# Designing a minibinder for a C-deglycosylation enzyme subunit

How does a small protein cover a greasy surface while satisfying the polar groups running through it? The beta subunit of a C-deglycosylation enzyme from Bacillota poses that problem. Its site combines methionines and aromatic rings with charged arginines and a strand whose backbone offers hydrogen bonds.

Target sequence: MGFAMRMNFVDVVVDDSLKNYHVDGKNMGYQFDIRLSYYRGHFLSVIDEFAVKVDGFEVPSERIKFCLNGKEFSPVEFDKCYTEFWQAIKPATIRVCFPGGLPKGEHDIDVVLFFRSPYMPIGPDHQYMPVDSCGSKRLTITD

Starting binder, 79 residues long: HPLKLKIKIRKNGDGATLTITLIDPKGNQMELIGDPKSNEKAEEMAKEMRKLFKKLEKDPDVTFEDFEKMFLKVINKFQ

Structure prediction before any mutation:
């Protein structure tokens, strides 16, 4: 039998965080912020699922940079990031490579985020409680 | 004490969905959701959760970490 834990302590997708970003004056894509919906921080290596949809379309993982602690990570690298700690009170920034960015106006952001809690071992087979930190929000590009 | 326990069991064909929710006075929730093998198993887990919650609600210093331990005890007992 499978169980998951969920908390509503904070919104996963951070209010007013969606914007386009520029590199050397060129609009290279868009970004938004997310938080763990949990009262503890976790290392990136315990993330088991991570996916992003914008306006109903899945963003390929190769277009995503997970930005934390002044560093950037590809989602495929998470299982090797044993030393990168995500604090519960600090947002991570999700950057999406999408040259030209998003048009002004509202956009639907959907995040799938599941991690395992190393504090909650389930049974004798080295499994851990999945934590559901998924979230959705309509955010606005104003510039 | 001000913490509130909600338990729902919903049948899914031959199985069940068990939802256990802890709510504090500020509306913060900690929720355990799963699919026990049967409705009977779900009822047994619910009974154990109520028993453990009754012990915890007497303690004025109970934290969400204590409730995580409660969830863990029930899951491991009924695996």
């Amino acid at each position: 039998m499978g169980f998951a834990m969920r908390m509503n302590f904070v919104d996963v997708v951070v209010d007013d965080s969606l914007k386009n970003y520029h590199v050397d004056g060129k609009n290279m894509g868009y970004q938004f912020d997310i938080r763990l919906s949990y009262y503890r921080g976790h290392f990136l290596s315990v993330i088991d699922e991570f996916a992003v949809k914008v306006d109903g379309f899945e963003v390929p993982s190769e277009r995503i940079k997970f930005c934390l602690n002044g560093k950037e990570f590809s989602p495929v690298e998470f299982d090797k990031c044993y030393t990168e700690f995500w604090q519960a009170i600090k947002p991570a920034t999700i950057r999406v490579c999408f040259p030209g960015g998003l048009p002004k106006g509202e956009h639907d952001i959907d995040v799938v985020l599941f991690f395992r809690s190393p504090y909650m071992p389930i049974g004798p087979d080295h499994q851990y409680m999945p934590v559901d930190s998924c979230g959705s929000k309509r955010l606005t590009i104003t510039d | 004490h001000p913490l509130k326990l909600k338990i729902k069991i919903r049948k899914n064909g031959d199985g069940a969905t068990l939802t256990i929710t802890l709510i504090d006075p500020k509306g913060n929730q900690m929720e355990l959701i799963g699919d026990p093998k049967s409705n009977e198993k779900a009822e047994e887990m619910a009974k154990e959760m109520r028993k453990l919650f009754k012990k915890l609600e007497k303690d004025p210093d109970v934290t969400f970490e204590d409730f995580e331990k409660m969830f863990l005890k029930v899951i491991n007992k009924f695996q």

Every structure here is modelled, and every verdict on binding is a prediction drawn from the modelled interface rather than a measurement.

At the start, the binder's third strand and the following loop pair with the backbone of target G2, A4, R6 and N8. Its second helix lies against target F3, M5, Y38 to R40, and M120 to G123. Each design edits the parent sequence, meaning the best one so far, and is compared with it.

## The third strand and the second helix

Problem: Does Q to S at position 29 reduce the binder's predicted hold on the target?

Solution: No, the predicted hold is about the same. Binder Q29, on the third strand, rests against target N8 and pairs with its backbone. Serine gives up the packing but keeps the pairing and makes its own hydrogen bond to that residue, so the longer side chain seems dispensable.

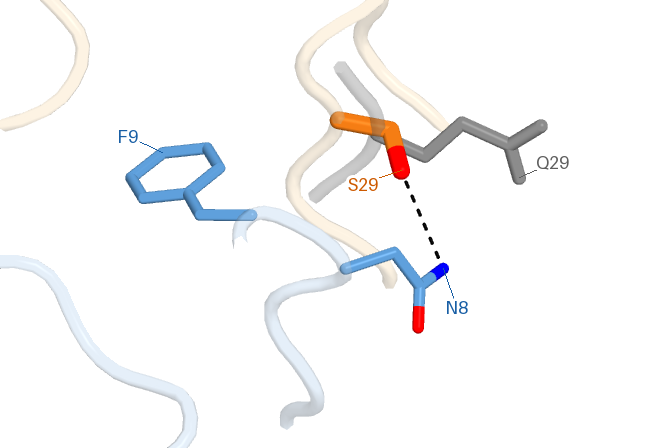
Q to S at position 29, with the old side chain in gray, the new one in orange, and target N8 and F9 in blue. Each close-up shows one of several predicted models, with close polar atoms joined by dashes; the text counts only contacts that most of the models share.

Problem: Is the design with N to R at position 76 a stronger predicted binder than the parent sequence?

Solution: No, it is computed to be equivalent. From the second helix, binder N76 hydrogen bonds to the backbone of target G123. Arginine bonds to the backbone of target P121 instead, apparently an even trade along the same loop.

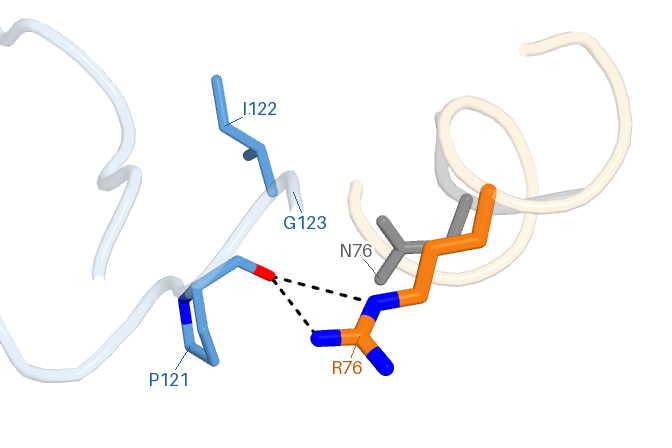
N to R at position 76, beside target P121, I122 and G123.

Problem: Is N to L at position 76 favourable for modelled binding?

Solution: The prediction is neutral. Leucine cannot keep the hydrogen bond to target G123, but both it and binder L72 now touch target I122. Elsewhere, binder G27 loses its backbone hydrogen bond to target N8. The added hydrophobic contact may offset the polar losses.

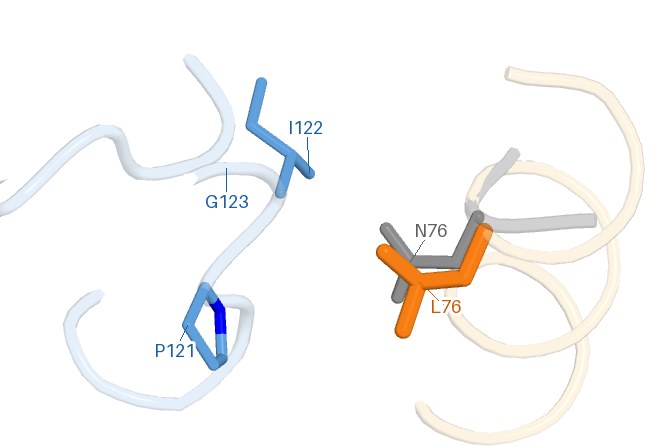
N to L at position 76, with target P121, I122 and G123.

## The middle of the second helix

Problem: Does E to S at position 68 loosen the predicted hold?

Solution: No, the modelled hold is essentially unaffected. Binder E68 lies against target M5, Y38, Y39 and M120 and hydrogen bonds to the tyrosines. Serine retains just the bond to target Y39 and the contact with target M120. Neither glutamate's reach nor its negative charge appears essential.

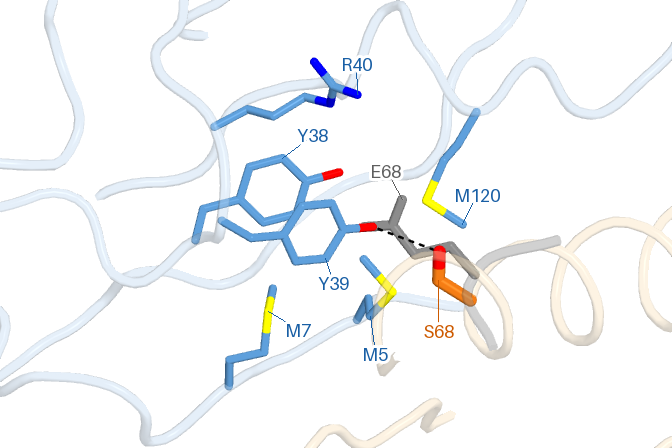
E to S at position 68, among target M5, M7, Y38, Y39, R40 and M120.

Problem: Does E to K at position 68 make a stronger predicted binder than the parent sequence?

Solution: No, it is predicted to be weaker. Lysine still touches target M5 and M120 and bonds to target Y39, but it loses target Y38 and brings a positive charge close to target R40. Binder L72 also slips off target P121, while binder E65 gains a bond to target Y39. Since serine gives up target Y38 without penalty, charge repulsion is the likelier cause.

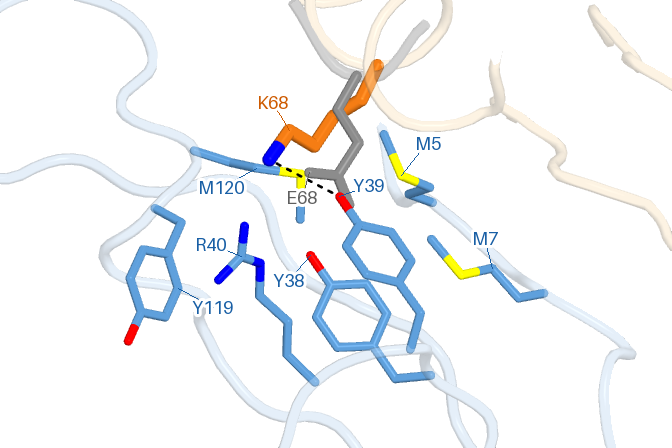
E to K at position 68, with target residues including M5, Y38, Y39, R40 and M120.

Problem: Is L to F at position 72 a favourable edit for predicted binding?

Solution: No, it is computed to be unfavourable. Phenylalanine meets target M120 and P121 just as leucine does, and binder E68 even gains a hydrogen bond to target S117. These contacts do not explain the loss, though a rigid ring may fit this loop less comfortably.

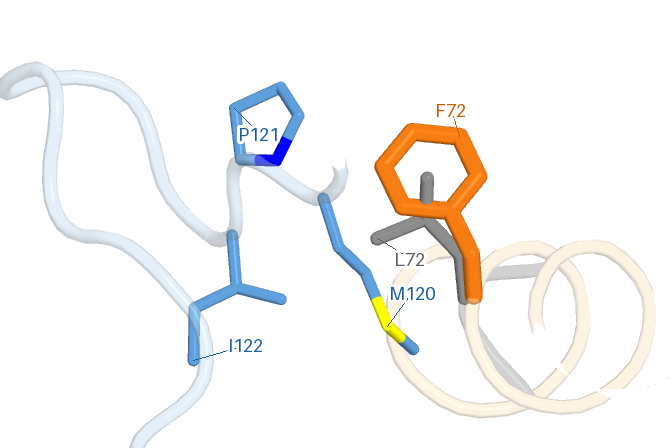
L to F at position 72, next to target M120, P121 and I122.

## Around the target's N terminus

Problem: Does G to A at position 34 reduce the modelled hold on the target?

Solution: No, the predicted hold becomes firmer, and this design becomes the parent sequence. Binder G34, on the third strand, only grazes target G2 and F3, and alanine adds a faint touch on target M1. Around it, binder P36 gains contact with target M1, binder L18 and L32 lose target F3, and binder G27 loses its bond to target N8. Direct contact hardly explains the gain. Alanine restricts the backbone more than glycine, so it may steady the strand.

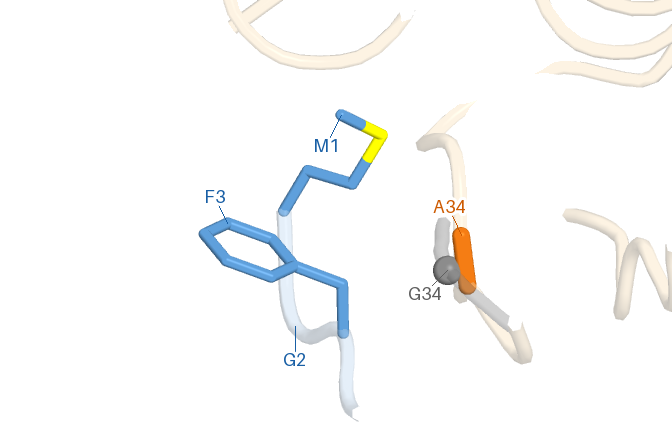
G to A at position 34, alongside target M1, G2 and F3.

Problem: Is the design with Q to N at position 79 expected to bind more strongly than the new parent sequence?

Solution: No, the two are predicted to be equivalent. Q79, the binder's last residue, brushes target M1, F3, I122 and Q127. The shorter asparagine settles against target M1, but a contact between chain ends may be too mobile to matter.

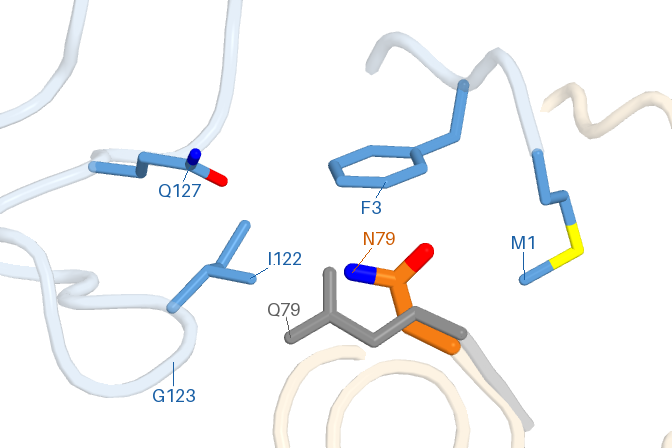
Q to N at position 79, near target M1, F3, I122, G123 and Q127.

## Along the paired strands

Problem: Does I to E at position 33 favour predicted binding?

Solution: It is computed to neither help nor harm. Binder I33 pairs with the backbone of target A4 and leans on target R6. Glutamate keeps only the pairing, and binder E31 loses its salt bridge to target R6. The backbone seems to matter more here than the side chain.

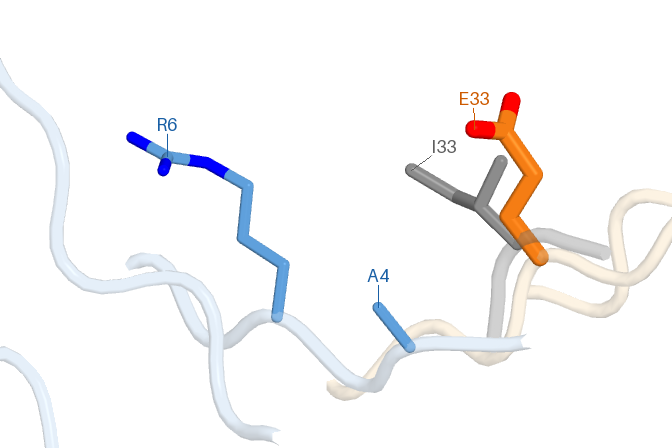
I to E at position 33, with target A4 and R6.

Problem: Does E to P at position 31 weaken the predicted hold?

Solution: Yes, the predicted hold is greatly reduced. Binder E31 meets target R6 through backbone pairing, packing and a salt bridge. With proline, the binder cannot be placed reliably, so there are no new contacts to read. Proline lacks the backbone NH used in strand pairing and tends to distort strands. That is the probable cause, since the previous design loses the salt bridge at no clear cost.

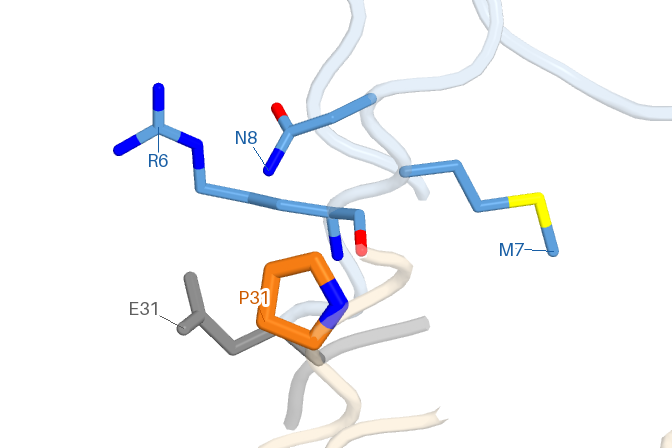
E to P at position 31, shown with target R6, M7 and N8.

Problem: Does Q to M at position 29 give a stronger modelled binder than the parent sequence?

Solution: No, predicted binding is about equal. In this parent sequence, binder Q29 touches target N8 and makes a backbone hydrogen bond to it. Methionine keeps both, adds backbone-to-backbone pairing and reaches target R6, while binder G27 regains its bond to target N8. The extra contacts bring no evident benefit.

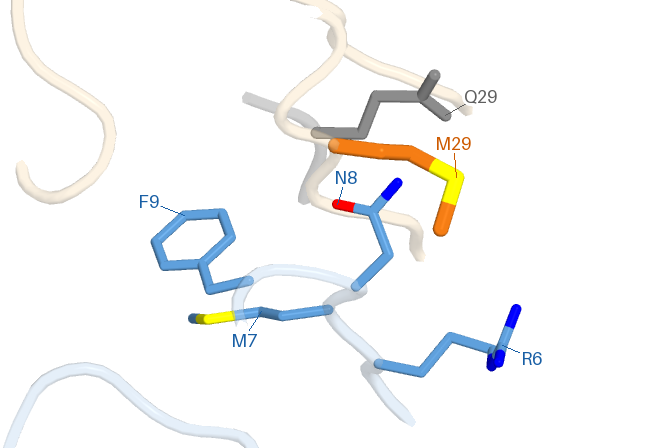
Q to M at position 29, beside target R6, M7, N8 and F9.

Problem: Is Q to S at position 29 favourable for predicted binding now that the binder carries A34?

Solution: The prediction is again neutral. Serine gives up glutamine's packing against target N8, but pairs with that residue's backbone and hydrogen bonds to it. The salt bridge from binder E31 to target R6 disappears, once more with no apparent penalty.

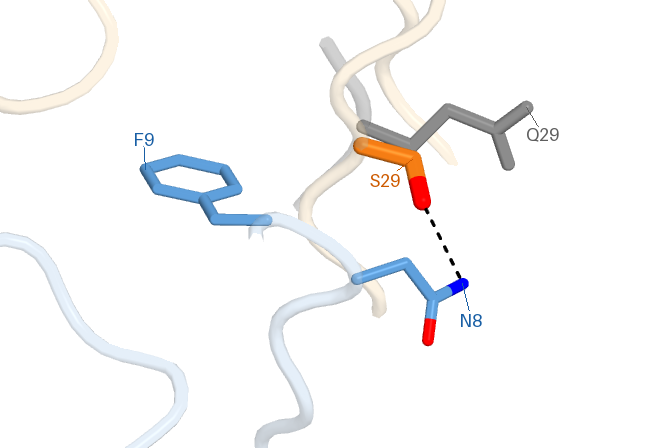
Q to S at position 29, drawn with target N8 and F9.

Problem: Does Q to Y at position 29 reduce the computed hold?

Solution: No, the predicted hold hardly moves. Tyrosine keeps the contacts with target N8, pairs with its backbone and also touches target M7. Binder G27 bonds to target N8 and binder L72 reaches target I122, while binder F64 loses target Y39. Position 29 appears to accept small, flexible and aromatic side chains alike.

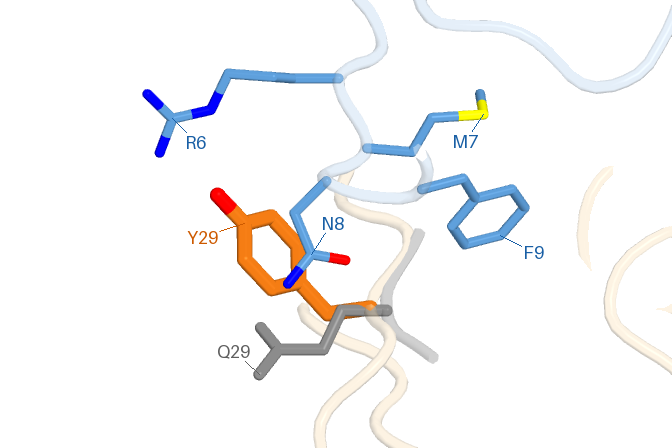
Q to Y at position 29, alongside target R6, M7, N8 and F9.

## Near the target's aromatic side chains

Problem: Is the design with I to V at position 75 a stronger predicted binder than the parent sequence?

Solution: No, it is modelled as equivalent. Binder I75, on the second helix, sits against target F3. Valine is a carbon smaller, yet keeps that contact and also meets target I122. Either branched hydrophobic side chain seems to serve.

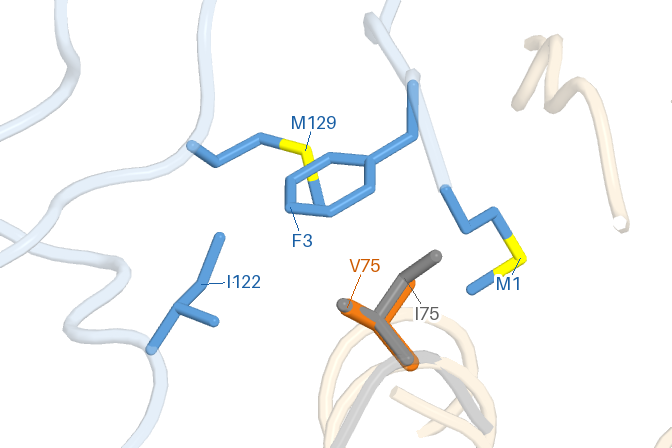
I to V at position 75, among target M1, F3, I122 and M129.

Problem: Is N to R at position 28 favourable for modelled binding?

Solution: Yes, it is predicted to be favourable, and it joins A34 in the parent sequence. Binder N28, on the third strand, only skims target N8 and F9, and arginine makes no lasting contact with the target. Elsewhere, binder M30 gains packing with target Y38, binder A34 with target F3, and binder L72 with target I122, while binder Q29 loses its contacts with target N8. The benefit is presumably indirect, perhaps a shift in how the binder sits, but the contacts do not show how arginine causes it.

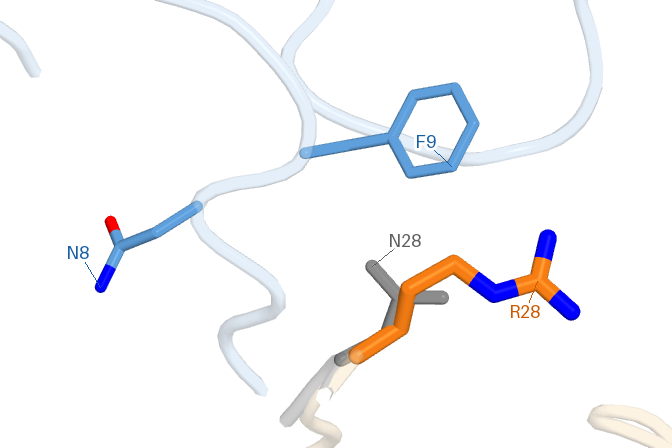
N to R at position 28, with target N8 and F9.

Problem: Does F to Y at position 64 loosen the predicted hold?

Solution: Yes, the modelled hold is reduced. Both rings reach from the second helix to target M7 and Y39. With tyrosine, binder M30 loses target Y38, although binder R28 gains target F9 and binder Q29 regains backbone bonding with target N8. The added hydroxyl may be poorly accommodated in this largely hydrophobic patch.

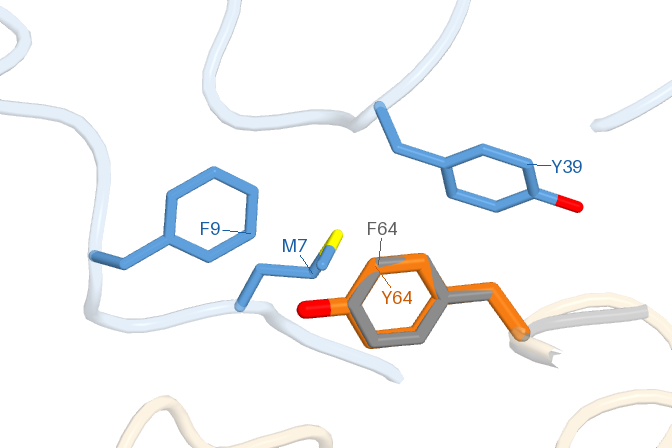
F to Y at position 64, next to target M7, F9 and Y39.

## The whole interface

The best design carries G to A at position 34 and N to R at position 28, and is predicted to bind far better than the starting binder.

Final sequence: HPLKLKIKIRKNGDGATLTITLIDPKGRQMELIADPKSNEKAEEMAKEMRKLFKKLEKDPDVTFEDFEKMFLKVINKFQ

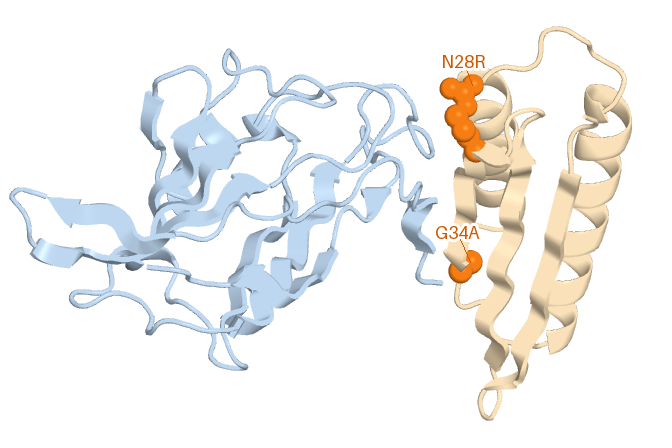
The final complex, with the target in pale blue, the binder in pale orange, and the side chains that differ from the start as orange spheres.

The predictions favour an intact paired strand, with the backbones of binder E31, I33 and D35 bonded to target R6, A4 and G2. Along that binder strand, they prefer alanine to glycine at 34 and arginine to asparagine at 28, probably for indirect reasons. Binder positions 29, 33, 76 and 79 tolerate every replacement tried.

Beside the strand, the favoured design covers the target's methionines and rings with hydrophobic side chains. Binder M30 and F64 meet target M7 and Y39, binder F71 meets target M5, binder L72 spans target M120 to I122, and isoleucine or valine at binder position 75 meets target F3. Binder position 68 accepts glutamate or serine, either of which bonds to target Y39, while binder E65 forms a salt bridge with target R40. The roles of binder M30, D35, E65 and F71 rest on modelled contacts alone, since no design edits them.

Above all, the predictions favour keeping proline out of binder position 31. They also argue against lysine at 68, close to the target's R40, and against enlarging binder L72 to phenylalanine or adding a hydroxyl to binder F64.